Nanobody substitutions against an Enterobacteriaceae hemagglutinin

This site on a hemagglutinin from Enterobacteriaceae mixes greasy side chains with amides, histidines and charges of both signs. A binder must cover the nonpolar patches without stranding polar groups that water would otherwise satisfy. The structures and binding effects described here all come from computation, and none has been measured.

Target sequence: MAKAGADIVKTETVFDSIKATQPAIPGTSIPKSFELNVNGQIVWVNPNATIHMGEYLTRNGLSHSTSEGSQAMLASLQSAFKDASSQGLKFNEKMQVGRWELVFSQRPTDPYPVLKHALYK

Starting nanobody sequence: QVQLVESGGGLVQPGGSLRLSCAASRSLSDDDVVGWYRQAPGKERESVASHFDEDITAYADSVKGRFTISRDNAKNTVYLQMNSLKPEDTAVYYCTTQGADSPSASWGQGTQVTVSS

Numbering is sequential along each chain, with no antibody scheme applied. Initially, the binder's CDR1 and CDR2 meet a helical stretch of the target that includes Pro47, Asn48 and Ile51, while CDR3 reaches target Gln22, Trp44, Asn46 and Arg107. Each design is built on and compared with the reference, meaning the best design so far.

1. The binder bearing E54R/D101S is predicted to stick far less well than the reference. In CDR2, Glu54 only grazes target His52; in CDR3, Asp101 forms a salt bridge with target Arg107, though close to the like-charged target Asp110. Serine cannot keep that bridge, but with no reliable pose neither substitution can be singled out.

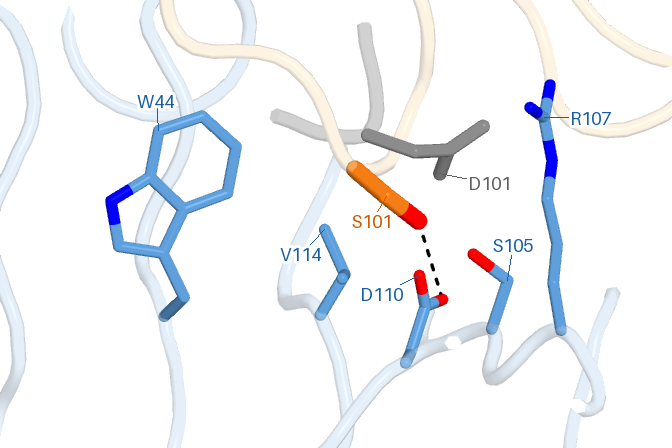
D101S beside target Arg107 and Asp110, with the old side chain gray, the new one orange and target residues blue. Dashes in these pictures mark polar contacts in a single prediction; the description keeps to bonds found in a majority of the models.

2. Modelled with the target, the Q98E/A100S variant seems a much weaker binder. In CDR3, Gln98 hydrogen-bonds to target Gln22 and rests on target Pro47, while the Ala100 backbone bonds to target Asn46. Glutamate replaces an amide donor with a charge, which may suit this spot poorly, but the variant's placement is uncertain.

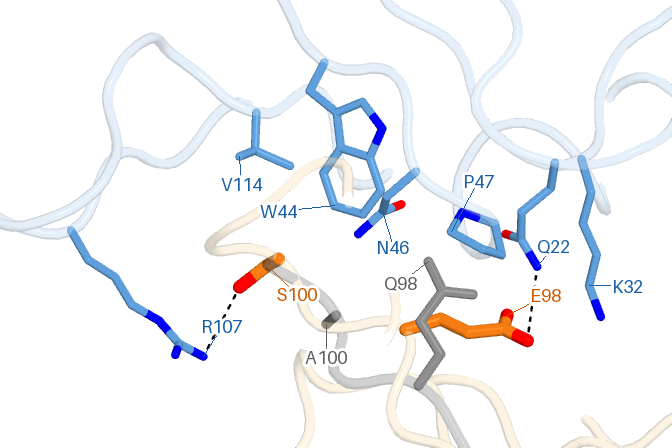
Q98E/A100S with target Gln22, Asn46 and Pro47.

3. Predicted binding after S50V is far weaker, with no convincing pose. Ser50 in CDR2 only brushes target Lys32, which hardly explains so large a loss. A branched, nonpolar side chain may disturb the loop's base.

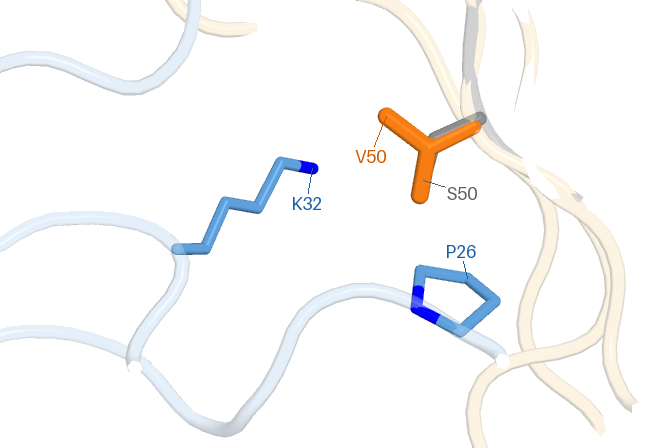
S50V, laid onto the earlier design's pose, near target Pro26 and Lys32.

4. Q98H/S102N is expected to weaken the complex greatly, and no dependable pose emerges. Histidine may be unable to reproduce the hydrogen bond from Gln98 to target Gln22. However, CDR3 Ser102, at the edge of target Trp44, also grows, so the cause is unresolved.

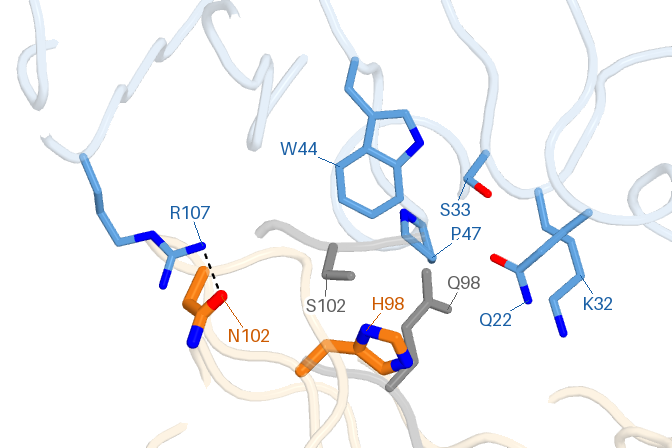
Q98H/S102N with target Gln22, Trp44 and Pro47.

5. The binder carrying Y59T/D101Y is predicted to hold the target better and becomes the reference. Tyr101 gives up the aspartate's salt bridge but hydrogen-bonds to target Ser105 and packs against target Ser105, Arg107, Asp110 and Val114. A neutral ring plausibly covers this mixed surface without repelling the target's acid. In CDR2, Thr59 loses the tyrosine's faint touch on target Pro26; its share of the gain is unknown.

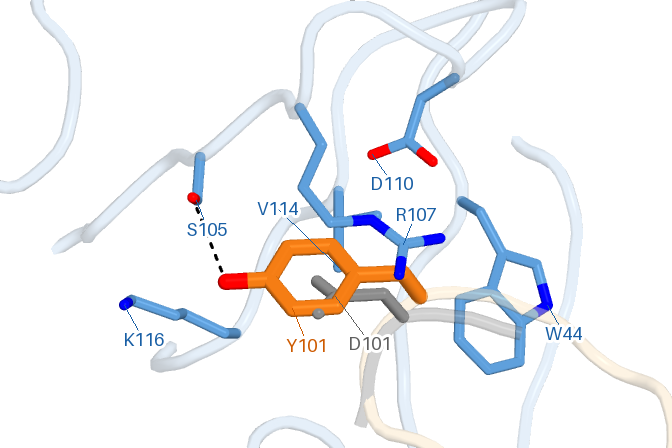
D101Y among target Ser105, Arg107, Asp110 and Val114.

6. The modelled D31K/Y101G variant appears to bind far more weakly and has no trustworthy pose. Glycine removes the ring and hydroxyl of Tyr101. Lysine reverses the charge of CDR1 Asp31, whose backbone bonds to target Asn48. Either could be costly.

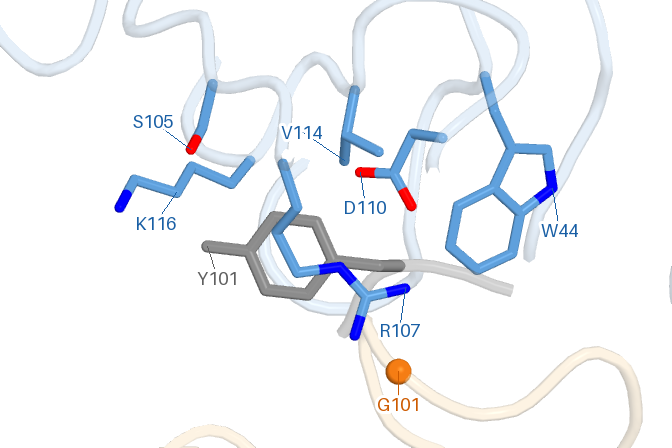
Y101G, laid onto the earlier design's pose, with target Ser105, Arg107 and Val114.

7. Computed binding after G99S is stronger, and this design becomes the reference. The CDR3 residue trades a glancing contact with target Trp44 for one with target Arg107, and binder Gln98 stops packing on target Pro47. These contacts do not explain the gain; serine may restrict a flexible loop.

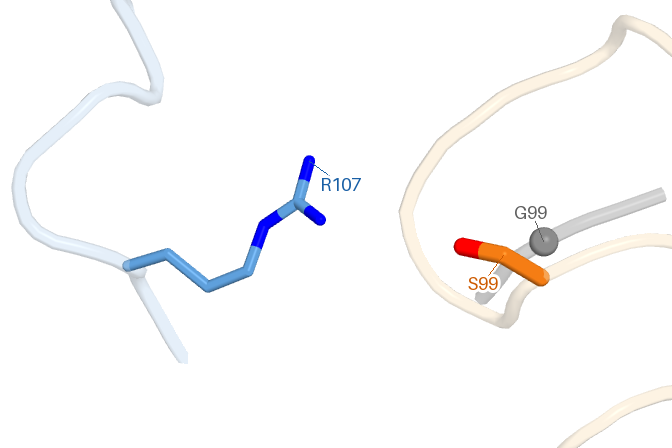
G99S near target Arg107.

8. L28I/D30S/A105K is expected to leave the complex about as stable, so the reference stays. CDR1 positions 28 and 30 have no persistent target contact before or after. Lys105 in CDR3 just reaches target Gln22, where alanine had no steady contact.

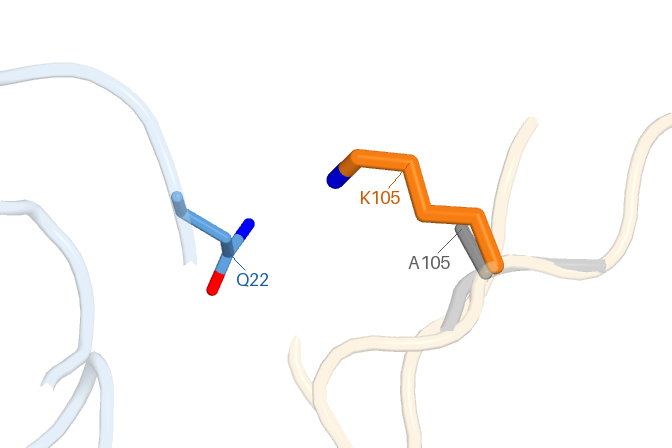
A105K near target Gln22.

9. The binder with D30I/S99G/Y101D is predicted to attach far less well and cannot be placed reliably. It reverses the serine substitution, loses the Tyr101 ring from target Ser105, Arg107 and Val114, and makes the noncontacting position 30 hydrophobic. These effects cannot be separated.

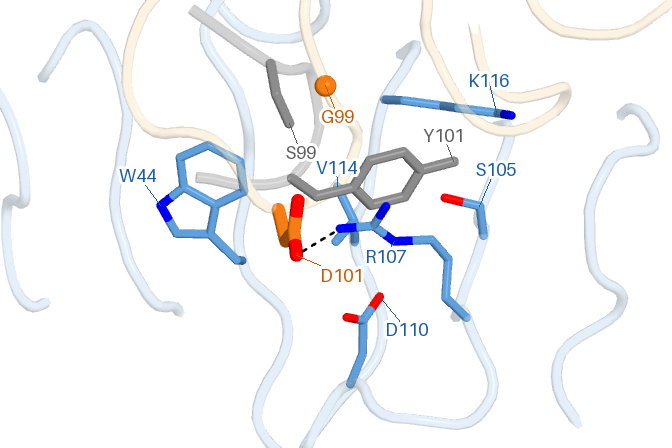
Y101D and S99G with target Ser105, Arg107 and Val114.

10. In the modelled complex, F52L/D53T/S99K seems about equal to the reference, which is kept. The pose shifts. In CDR2, Phe52 packs on target Pro47 and Ile51, whereas Leu52 meets target Val103, Lys116 and His117; position 53 moves from target Asn48 to Asn92. The Lys99 backbone bonds to target Asn46. These new contacts may offset losses that include the reference's salt bridge from binder Asp31 to target Lys116.

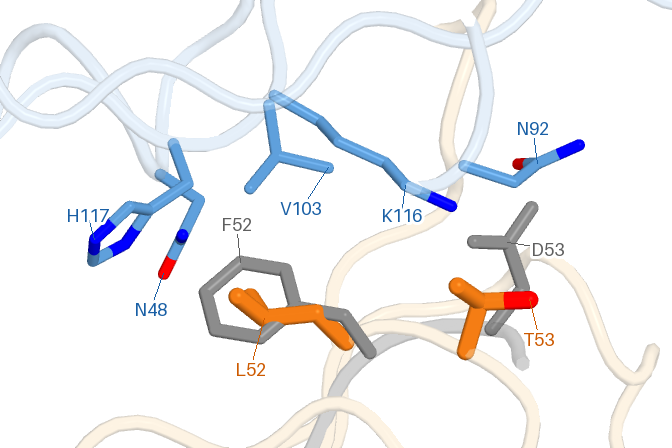
F52L/D53T, with the old binder laid onto the new pose, among target Asn48, Asn92, Val103, Lys116 and His117.

11. Binding after L28I is predicted to be weaker. Neither isomer holds a steady target contact, but the reference's hydrogen bond from binder Glu54 to target His52 disappears. Any link is presumably indirect, through loop shape.

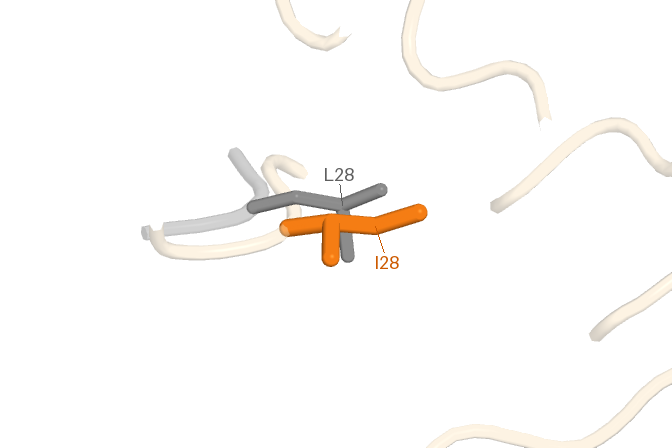
L28I, with no target residue close enough to draw.

12. E54V/Y101D/P103R is expected to destabilize the complex severely. Val54 cannot hydrogen-bond to target His52. Asp101 still bonds to target Ser105 but leaves target Val114. In CDR3, Arg103 keeps the proline's contact with target Trp44 and gains a salt bridge to target Glu35, while losing target Thr21 and Gln22. The new polar contacts apparently cannot repay the losses.

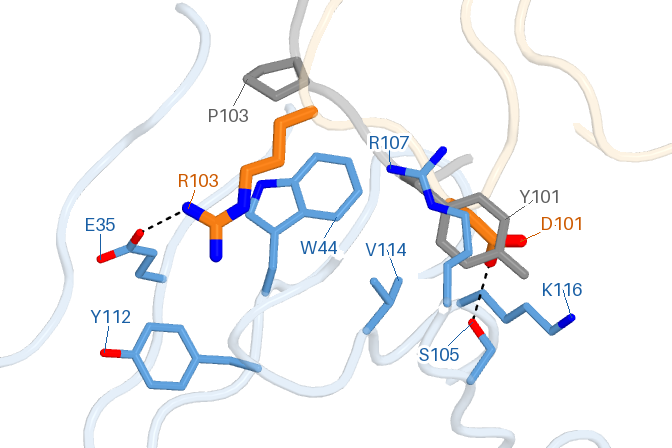
Y101D and P103R with target Glu35, Trp44, Ser105 and Arg107.

13. The binder bearing D30S is predicted to stick less well. Neither side chain engages the target steadily, so contacts offer no explanation. The aspartate might support CDR1 shape or overall electrostatics.

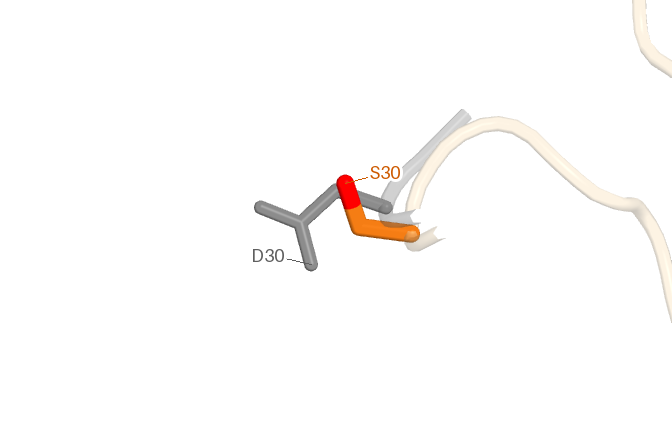
D30S, with no target residue near enough to be shown.

14. The F52L/I56D variant looks a much weaker binder in the model. Leu52 keeps target Ile51 but exchanges target Pro47 for His52. Asp56, also in CDR2, replaces packing on target Ile51 with a hydrogen bond to that histidine. Binder Asp53, Glu54 and Tyr101 lose hydrogen bonds too. Thinner hydrophobic cover on the helix is a plausible cause.

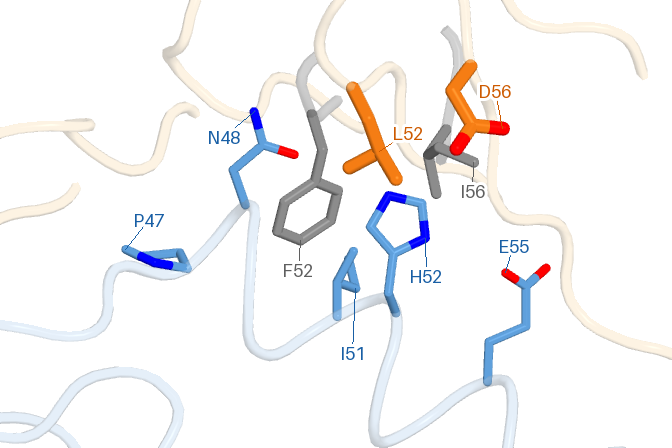
F52L/I56D against target Pro47, Ile51 and His52.

15. Predicted binding after L28I/S29R/A105K is stronger, making this the reference. Ile28 remains without steady contact, Lys105 grazes target Gln22, and binder Glu54 gains a hydrogen bond to target His117. In CDR1, Arg29 comes near target Lys116, a like-charge pairing that does not explain an improvement. Comparison with design 8 points toward gaining Arg29 or keeping Asp30, without separating them.

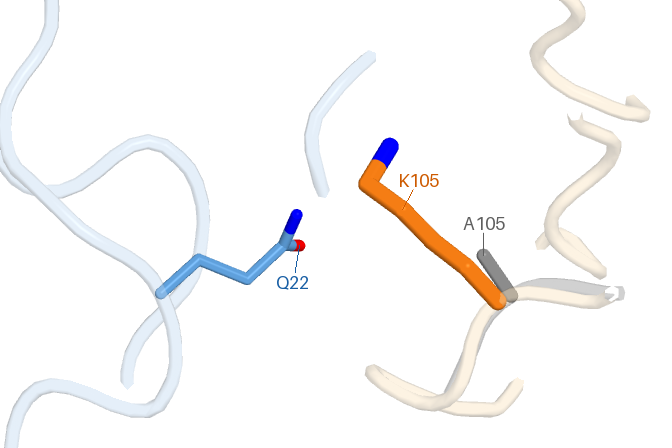
A105K beside target Gln22.

16. P103L is expected to weaken the complex sharply. Pro103 lies on target Thr21 and Trp44; leucine touches target Gln22, Trp44 and Pro47, but the pose shifts. Binder Asp31 loses its bonds to target Asn48 and Lys116, and binder Phe52 leaves target Pro47. Proline's compact ring and constrained backbone probably help seat CDR3.

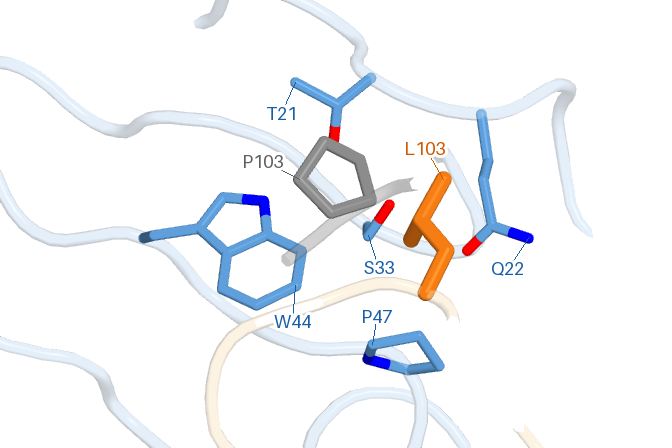
P103L with target Thr21, Gln22, Trp44 and Pro47.

17. The binder carrying Y101D is predicted to hold the target less well. Aspartate restores the salt bridge to target Arg107 but gives up target Ser105, Val114 and Lys116. Binder Asp31 and Glu54 also lose their links to target Lys116 and His117, respectively. This isolated substitution suggests that tyrosine's broad coverage outweighs the ion pair.

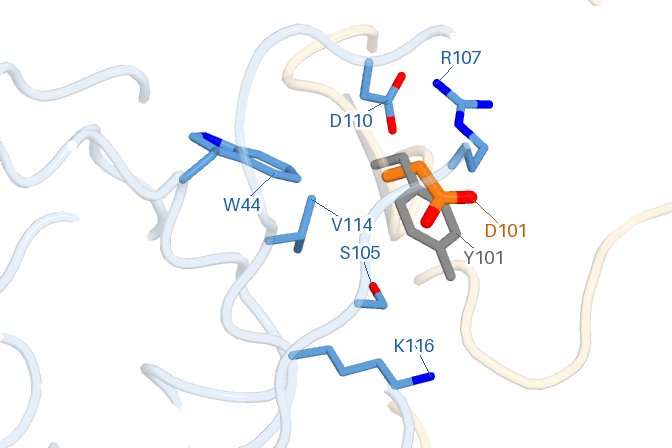
Y101D among target Ser105, Arg107, Val114 and Lys116.

18. Modelled with the target, the P103E variant seems a far weaker binder, with no credible pose. It removes the ring that rests on target Thr21 and Trp44. Since nonpolar leucine also fares badly, losing proline's shape may matter more than adding charge.

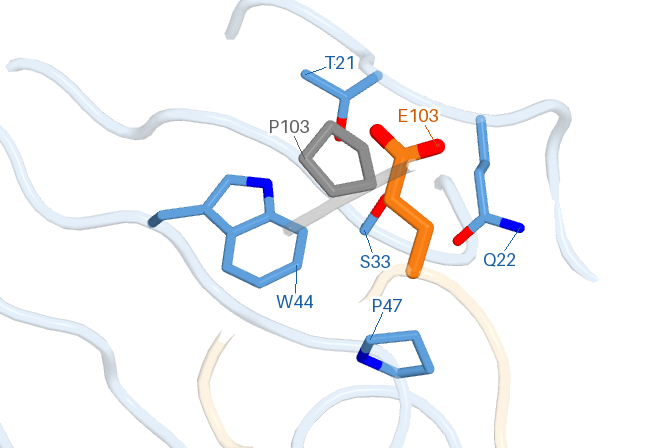
P103E with target Thr21 and Trp44.

19. Computed binding after Y101K/P103D is far weaker, and the pose is uncertain. Both CDR3 rings give way to charged side chains. Lysine could repel target Arg107 and Lys116, while aspartate is an unlikely partner for the face of target Trp44, but neither effect is isolated.

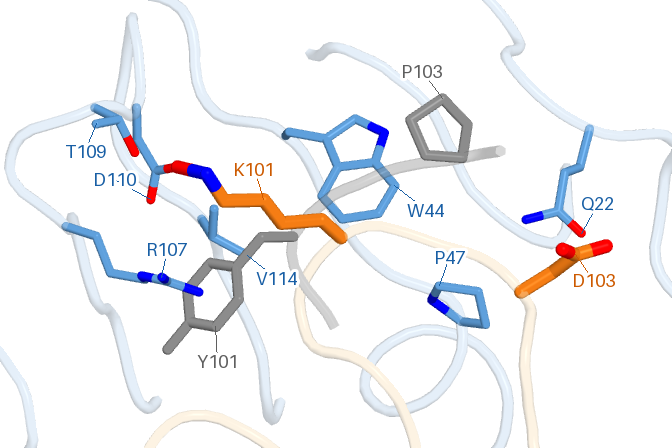
Y101K/P103D with target Trp44, Arg107, Asp110 and Val114.

The best overall is design 15, which carries L28I/S29R/Y59T/G99S/D101Y/A105K. It is predicted to bind far better than the start, with a confidently modelled interface.

Final sequence: QVQLVESGGGLVQPGGSLRLSCAASRSIRDDDVVGWYRQAPGKERESVASHFDEDITATADSVKGRFTISRDNAKNTVYLQMNSLKPEDTAVYYCTTQSAYSPSKSWGQGTQVTVSS

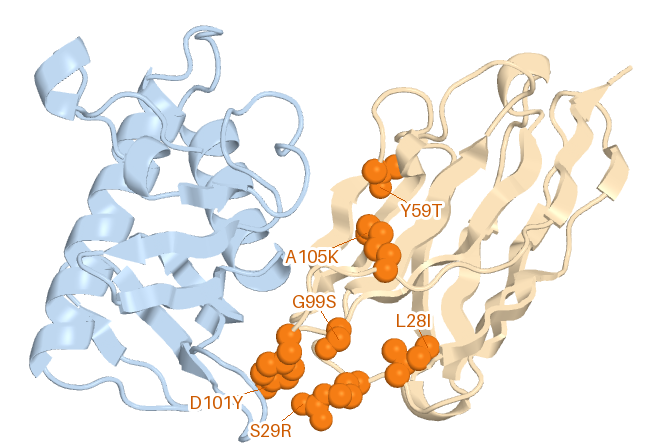
The whole final complex, with the target pale blue, the binder pale orange and side chains that differ from the start as orange spheres.

The predictions favor a CDR3 with tyrosine at 101, covering target Arg107, Val114 and Lys116 and bonding to target Ser105, and proline at 103 against target Thr21 and Trp44. They prefer serine to glycine at binder position 99. On the target's helix, they favor hydrophobic cover, supplied by binder Phe52 and Ile56, though these are only varied in combinations.

Polar contacts complete the modelled interface. Binder Asp31 pairs with target Lys116, binder Glu54 bonds to target His52 and His117, and binder Gln98 bonds to target Gln22. The backbones of binder Asp31 and Asp53 meet target Asn48, and that of binder Ala100 meets target Asn46.

The predictions argue against replacing binder Pro103, putting valine at 50, or trading ring packing at 101 for a salt bridge. Even binder positions without steady contact, such as 28 and 30, can carry a predicted cost when changed alone.